A binder at this site on the thiamine biosynthesis protein ThiS, from the Bacteroidota/Chlorobiota group, faced a mixed chemical problem. Small aliphatic side chains lay close to acidic and basic ones, so a nanobody had to cover a greasy surface while accommodating groups that are costly to strip of water.

Target sequence: MNIKINGEILELNEKTNLSEFVTHRLNGKEPRGIAVALNDMIIPKSKWNETILSENDNVEIVHAVQGG

Starting nanobody: QVQLQESGGGLVQPGGSLTLSCAASGYTFNTVATGWFRQAPGKENEGVAAIFVSPPRTTYADSVKGRFTISRDNAKDTVYLRMNSLKPEDTAIYYCASFVYDEETEDVLTYWGQGTQVTVSS

Backbone model:
């Protein structure tokens, strides 16, 4: 299935929750200092494991620390 | 700690307008985004609009695009939702939520207001 991540199209092979997706996108690094929006709405971190990505979902990873 | 206080809800006729305010107090420097959410009877909580701090941008649910406008007044730490052309389907409790980076936990925490009722009825 295809999703959009920070403006880029990405093909996923299997059903993935938001937590798995974010961890993979960060190359296994802990997701520190980020917020994640799904379809233009921010999803609290406590809800990432229960949030399943669907075809054509739009995901944005937003860094909380300004500057740097 | 961040506290949020919504105001501006009420009863309005179809086609009318309301402006909701979400006043933030406390440590707001590390705010990532503020959003408006709503929950109508028999429906799931849904995102309505969001405003992001860096880079600045706004987003809207398809059902409200062209009718609702989110904005922020940084001097007042207040986020607004201007709602025009209101429909009975917009009837809901509206909540603001602020997503704030917490340096101690190194995580983004969510702070919710208590909600304000918007009723669109003849």

Every structure and binding effect described here was computed, and none was measured. Residues are numbered sequentially along each chain, not by an antibody scheme, and all mutations are in the binder.

## Round 1: E106Q+D107E

In CDR3, E106 and D107 formed salt bridges with target R32 and K45, respectively. Carrying E106Q+D107E, the binder was predicted to bind about as well as the starting design, which remained the running best.

Q106 lay against target R32, hydrogen-bonded to it and made a backbone hydrogen bond with target G33, while E107 hardly reached K45. The new contacts may have offset the two lost salt bridges.

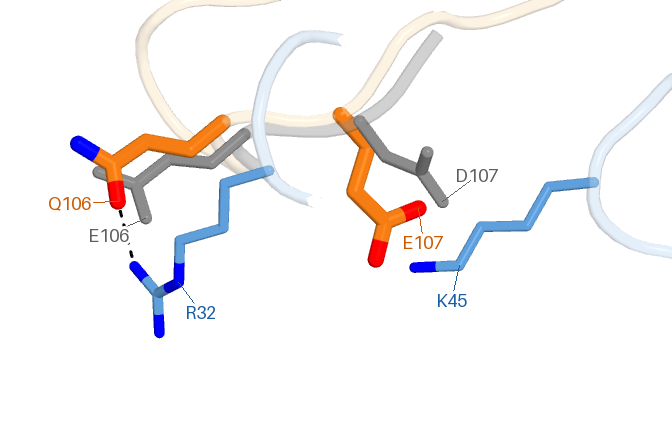
E106Q+D107E beside target R32 and K45, with old side chains in gray, new ones in orange and target residues in blue. Here and below, any dashes link polar atoms that lie close in one sampled model; the text goes by what most predictions agree on, which may be fewer bonds.

## Round 2: A33K

A33 in CDR1 only grazed target I42. The A33K variant came out level with the running best in predicted affinity and was not kept.

The lysine hydrogen-bonded to the backbone of target D40, and the pose shifted. Among other changes, binder N30 gained a hydrogen bond to the backbone of target Q66, but binder T59 lost its bond to D40 and binder F52 left target I42. It looked like an even trade.

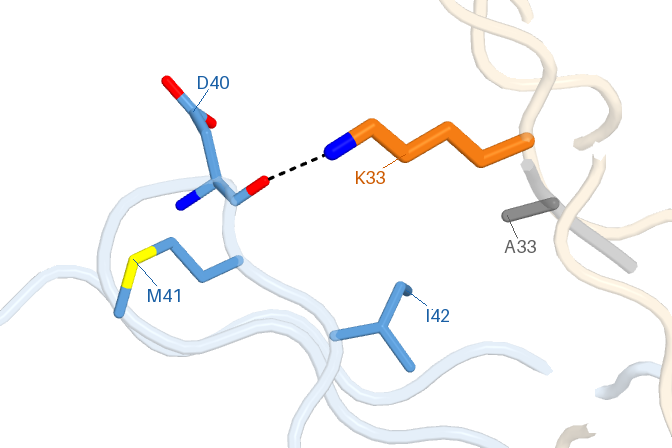
A33K with target D40, M41 and I42.

## Round 3: S54L+D107E

S54 in CDR2 made marginal contact with target V62, and binder D107 was paired with target K45. The computed effect of S54L+D107E was neutral for binding, so the running best stood.

The variant could not be placed reliably on the target, leaving no contacts to explain the result.

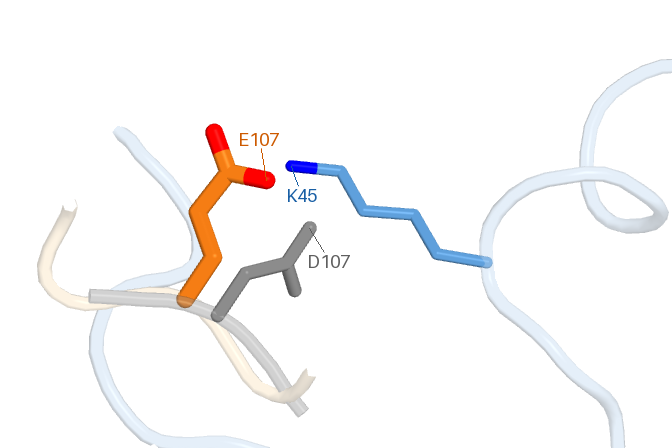
The D107E mutation with target K45.

## Round 4: E103P

E103 in CDR3 had no consistent partner on the target. In this model, E103P appeared to leave the binder no better or worse at binding, and it was set aside.

The proline found no lasting contact either. Removing a charge and restricting the backbone probably mattered little at a position outside the interface.

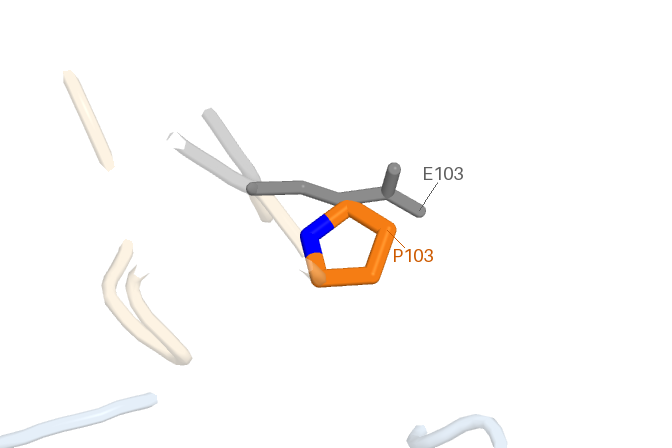
E103P, with no target residue near enough to be drawn.

## Round 5: A33W+T59K

Binder A33 brushed target I42, while T59 in CDR2 rested on target D40 and hydrogen-bonded to its backbone. With A33W+T59K, the predicted interaction was weaker than that of the running best.

No dependable pose emerged. Tryptophan may have crowded the interface, or lysine may have given up threonine's short-range hydrogen bond, but the two effects could not be separated.

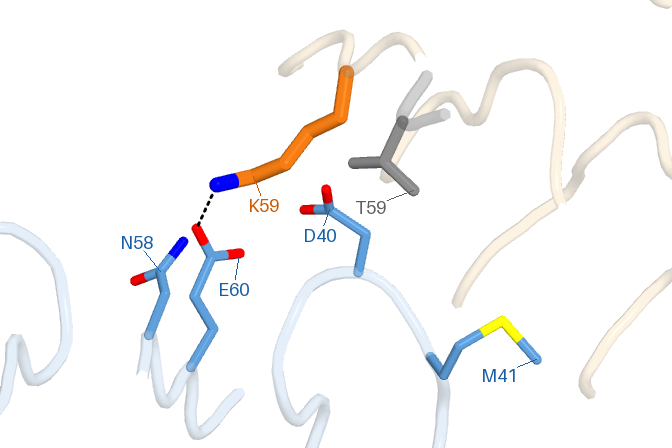
The T59K mutation with target D40, M41, N58 and E60.

## Round 6: R57L

R57 in CDR2 formed a salt bridge with target E60. The R57L variant showed a loss of predicted affinity and was dropped.

Its placement was too uncertain to read contacts from. Leucine cannot pair with a carboxylate, however, so the missing salt bridge was the simplest explanation.

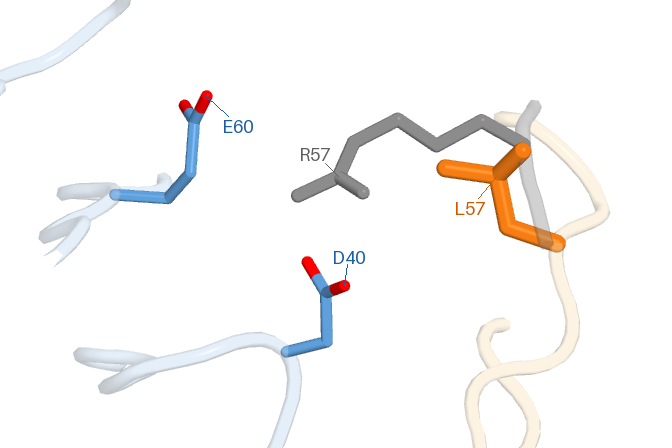
R57L with target D40 and E60.

## Round 7: Y101F

Y101 in CDR3 lay across target G33, A64 and V65. Removing its hydroxyl through Y101F had a neutral effect on modelled binding, and tyrosine stayed.

Phenylalanine still covered target G33 and A64, though no longer V65. This suggested that the ring did most of the useful work.

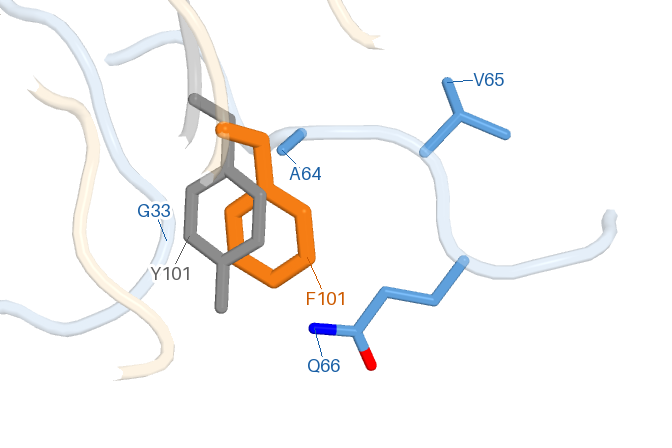
Y101F with target G33, A64, V65 and Q66.

## Round 8: F52W+F99R

F52 in CDR2 sat against target A37, I42 and V62, and F99 in CDR3 against target I42 and P44. In this model, F52W+F99R appeared to make the nanobody worse at binding, and the pair was rejected.

There was no trustworthy pose to inspect. A larger ring might have fitted poorly, or a charged arginine might have been costly on a nonpolar surface, and this round alone could not say which.

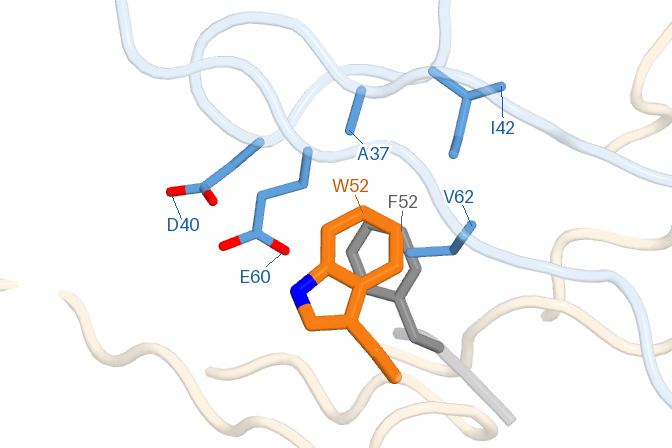
The F52W mutation with target A37, D40, I42, E60 and V62.

## Round 9: F29E

F29 in CDR1 only just reached target Q66. Carrying F29E, the binder matched the running best in predicted binding, and the mutation was not adopted.

The glutamate made no persistent contact with the target. Tolerance of so drastic a swap suggested that this side chain contributed little to the interface.

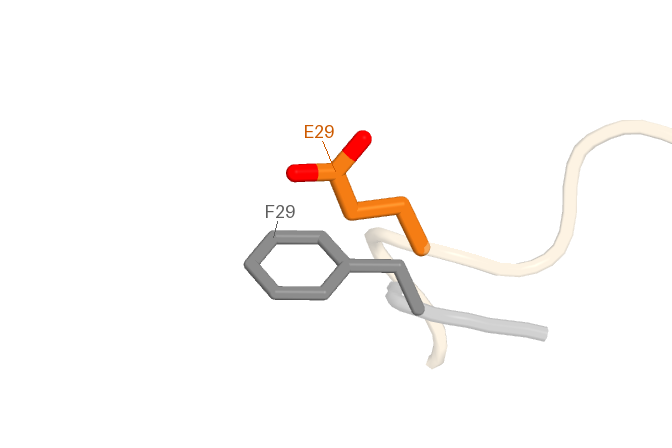
F29E, with no target residue close enough to show.

## Round 10: F99L

The ring of binder F99 covered target I42 and P44. For the F99L variant, predicted affinity was about unchanged, so the starting design was still the running best.

Leucine kept the contact with target I42 but lost the one with P44. An aromatic ring seemed dispensable here when another sizeable hydrophobic group took its place.

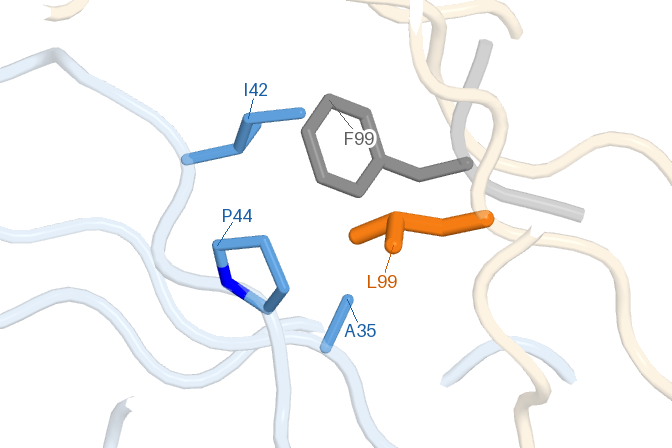
F99L with target A35, I42 and P44.

## Round 11: F52W

Binder F52, which touched target A37, I42 and V62, was now mutated alone. The predicted effect of F52W was favorable for binding, and this variant became the running best.

Tryptophan kept those partners and added target A35. Elsewhere, binder D107 gained contact with target R32 and a hydrogen bond to the backbone of target G33. The broader indole probably covered the small aliphatic side chains more fully. In hindsight, F99R was the likelier cause of the loss in round 8.

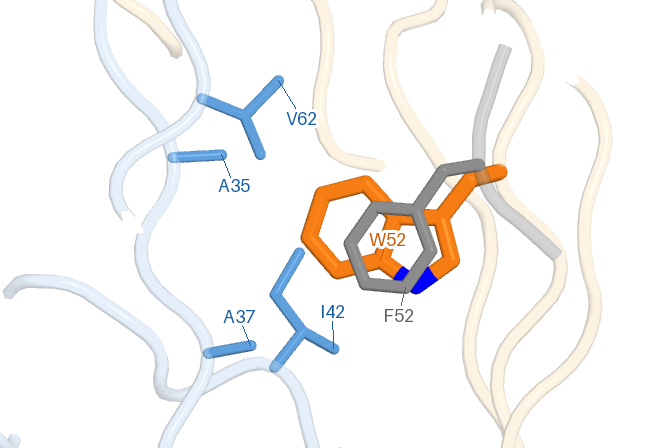
F52W with target A35, A37, I42 and V62.

## Round 12: V108T

In the new running best, V108 in CDR3 nestled against target G33 and I34. In this model, V108T appeared to leave the binder far worse at binding, so valine was retained.

The modelled complex was too uncertain to interpret. Threonine is nearly the shape of valine, with a hydroxyl replacing one methyl group, so polarity was a likelier problem than size. Burying a hydroxyl without a hydrogen-bond partner is generally expensive.

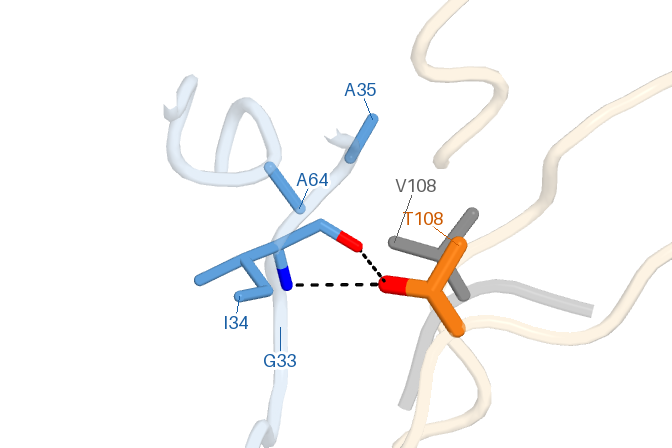
V108T with target G33, I34, A35 and A64.

## Round 13: F99L+T110D

Binder F99 contacted target I42 and P44, while T110, also in CDR3, merely skimmed P44. With F99L+T110D, the predicted interaction was stronger than that of the running best, and both mutations were carried forward alongside F52W.

L99 touched both target I42 and P44. D110 settled against P44 and hydrogen-bonded to the backbone of target K45 and S46, as well as to the S46 side chain. Binder A33, F37 and A50 gained contact with target I42, although W52 lost target A37 and D107 lost the contacts it had gained in round 11.

Target K45 and S46 lie at the start of a helix, where free backbone NH groups typically suit a carboxylate. That made D110 a plausible contributor, but it was never tried alone, and the neutral result for F99L came before W52 was present. The gain therefore belonged to the pair.

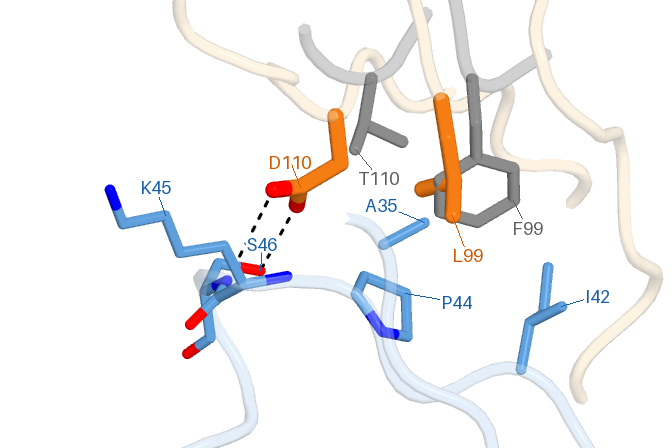
F99L+T110D with target A35, I42, P44, K45 and S46.

## Round 14: L99N

Binder L99 now rested on target I42 and P44. The L99N variant showed a large loss of predicted affinity and was discarded.

No reliable pose was available. Asparagine is close to leucine in size but ends in a polar amide, which probably suited these nonpolar partners poorly. That reading also fitted the acceptance of phenylalanine and the loss with the arginine-containing pair.

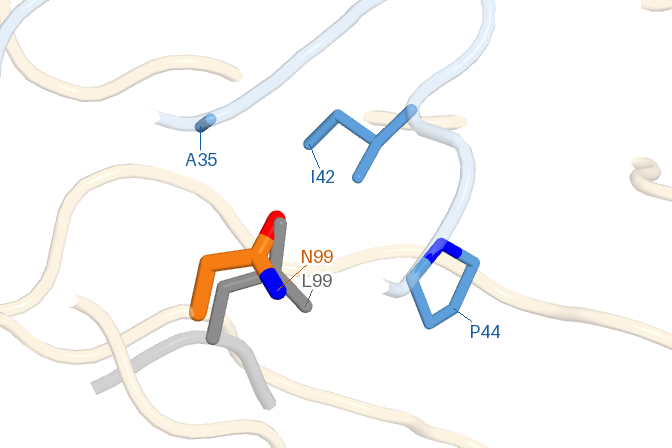
L99N with target A35, I42 and P44.

## Round 15: L99S+D110F

Binder L99 covered target I42 and P44, and binder D110 touched P44 and hydrogen-bonded to target K45 and S46. The computed effect of L99S+D110F was strongly unfavorable for binding, and the running best was unchanged.

The prediction did not settle on a credible arrangement. Serine offers little hydrophobic surface, and a phenyl ring cannot replace aspartate's hydrogen bonds, so either mutation or both could have been responsible.

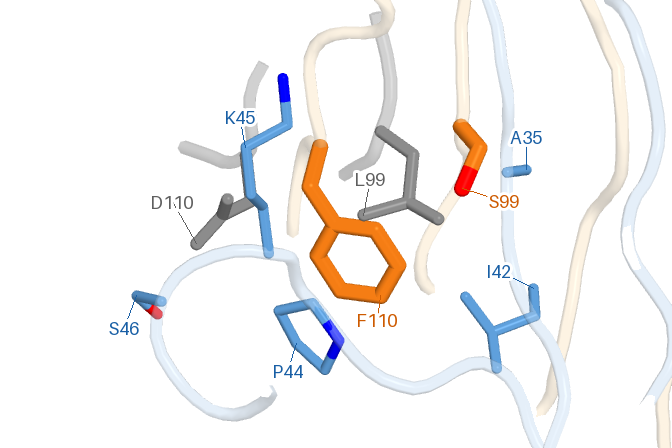
L99S+D110F with target A35, I42, P44, K45 and S46.

## Round 16: E106F

Binder E106 had a salt bridge with target R32 and a backbone-to-backbone hydrogen bond with target G33. In this model, E106F appeared neither to help nor to hurt binding, and glutamate stayed.

Phenylalanine lay against target R32, and the backbone bond survived. Aromatic rings often sit well on arginine, which may have made up for the salt bridge. As with glutamine in round 1, a negative charge seemed optional here.

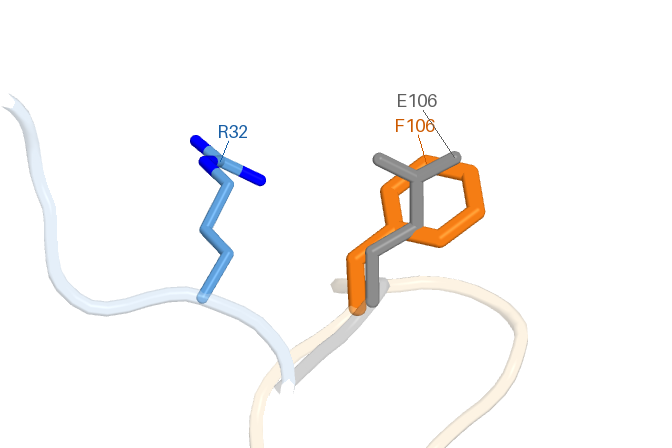
E106F with target R32.

## Round 17: D107V

Binder D107 was still salt-bridged to target K45. Carrying D107V, the binder formed a stronger predicted interaction than the running best and took its place.

Valine leaned against target K45, while binder A33 lost contact with target I42 and binder Y101 with target A64. These contacts did not clearly explain the gain. Perhaps nonpolar contact with the lysine was worth more than an ion pair competing with water, which would also fit the absence of any gain in the two variants containing D107E.

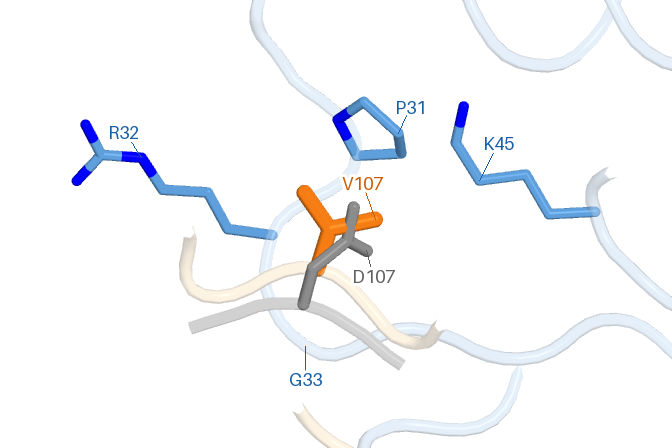
D107V with target P31, R32, G33 and K45.

## The resulting design

The best design overall carried F52W+F99L+D107V+T110D. It was predicted to bind far better than the starting nanobody, and its interface was modelled with confidence.

Final sequence: QVQLQESGGGLVQPGGSLTLSCAASGYTFNTVATGWFRQAPGKENEGVAAIWVSPPRTTYADSVKGRFTISRDNAKDTVYLRMNSLKPEDTAIYYCASLVYDEETEVVLDYWGQGTQVTVSS

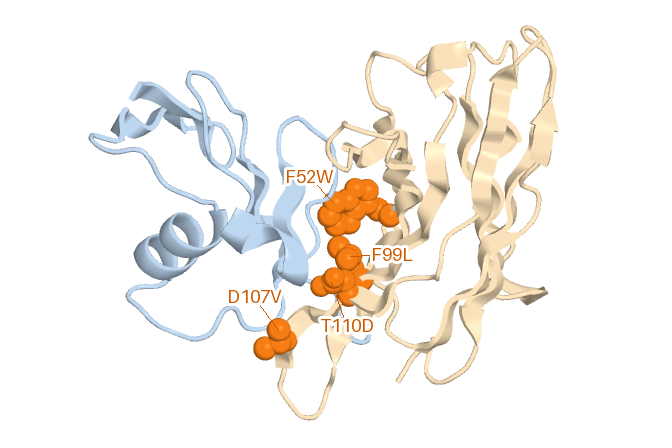
The whole final complex, with the target in pale blue, the binder in pale orange and the side chains that differ from the start as orange spheres.

## What this target wants from a binder

The predictions favored hydrophobic cover over the target's aliphatic surface. That meant a broad aromatic at binder position 52, where tryptophan spanned target A35, I42 and V62, a leucine or phenylalanine at 99 against target I42 and P44, and a valine at 108 against target G33 and I34. Binder A50 and framework residues F37 and W112 added to the cover around target I42 and P44, though they were never varied.

Around that core, the predictions favored particular polar contacts. Binder R57 paired with target E60, binder T59 bonded to the backbone of target D40, and binder D110, introduced together with L99, met the start of the target helix at K45 and S46. Opposite charges were not always preferred, since valine beat aspartate at binder 107 beside target K45, and binder 106 tolerated uncharged side chains beside target R32. Binder positions 29 and 103 and the hydroxyl of Y101 seemed to matter little.

The changes to avoid, by these predictions, were polar or charged side chains at binder 99, even a single hydroxyl at 108, and loss of the arginine at 57.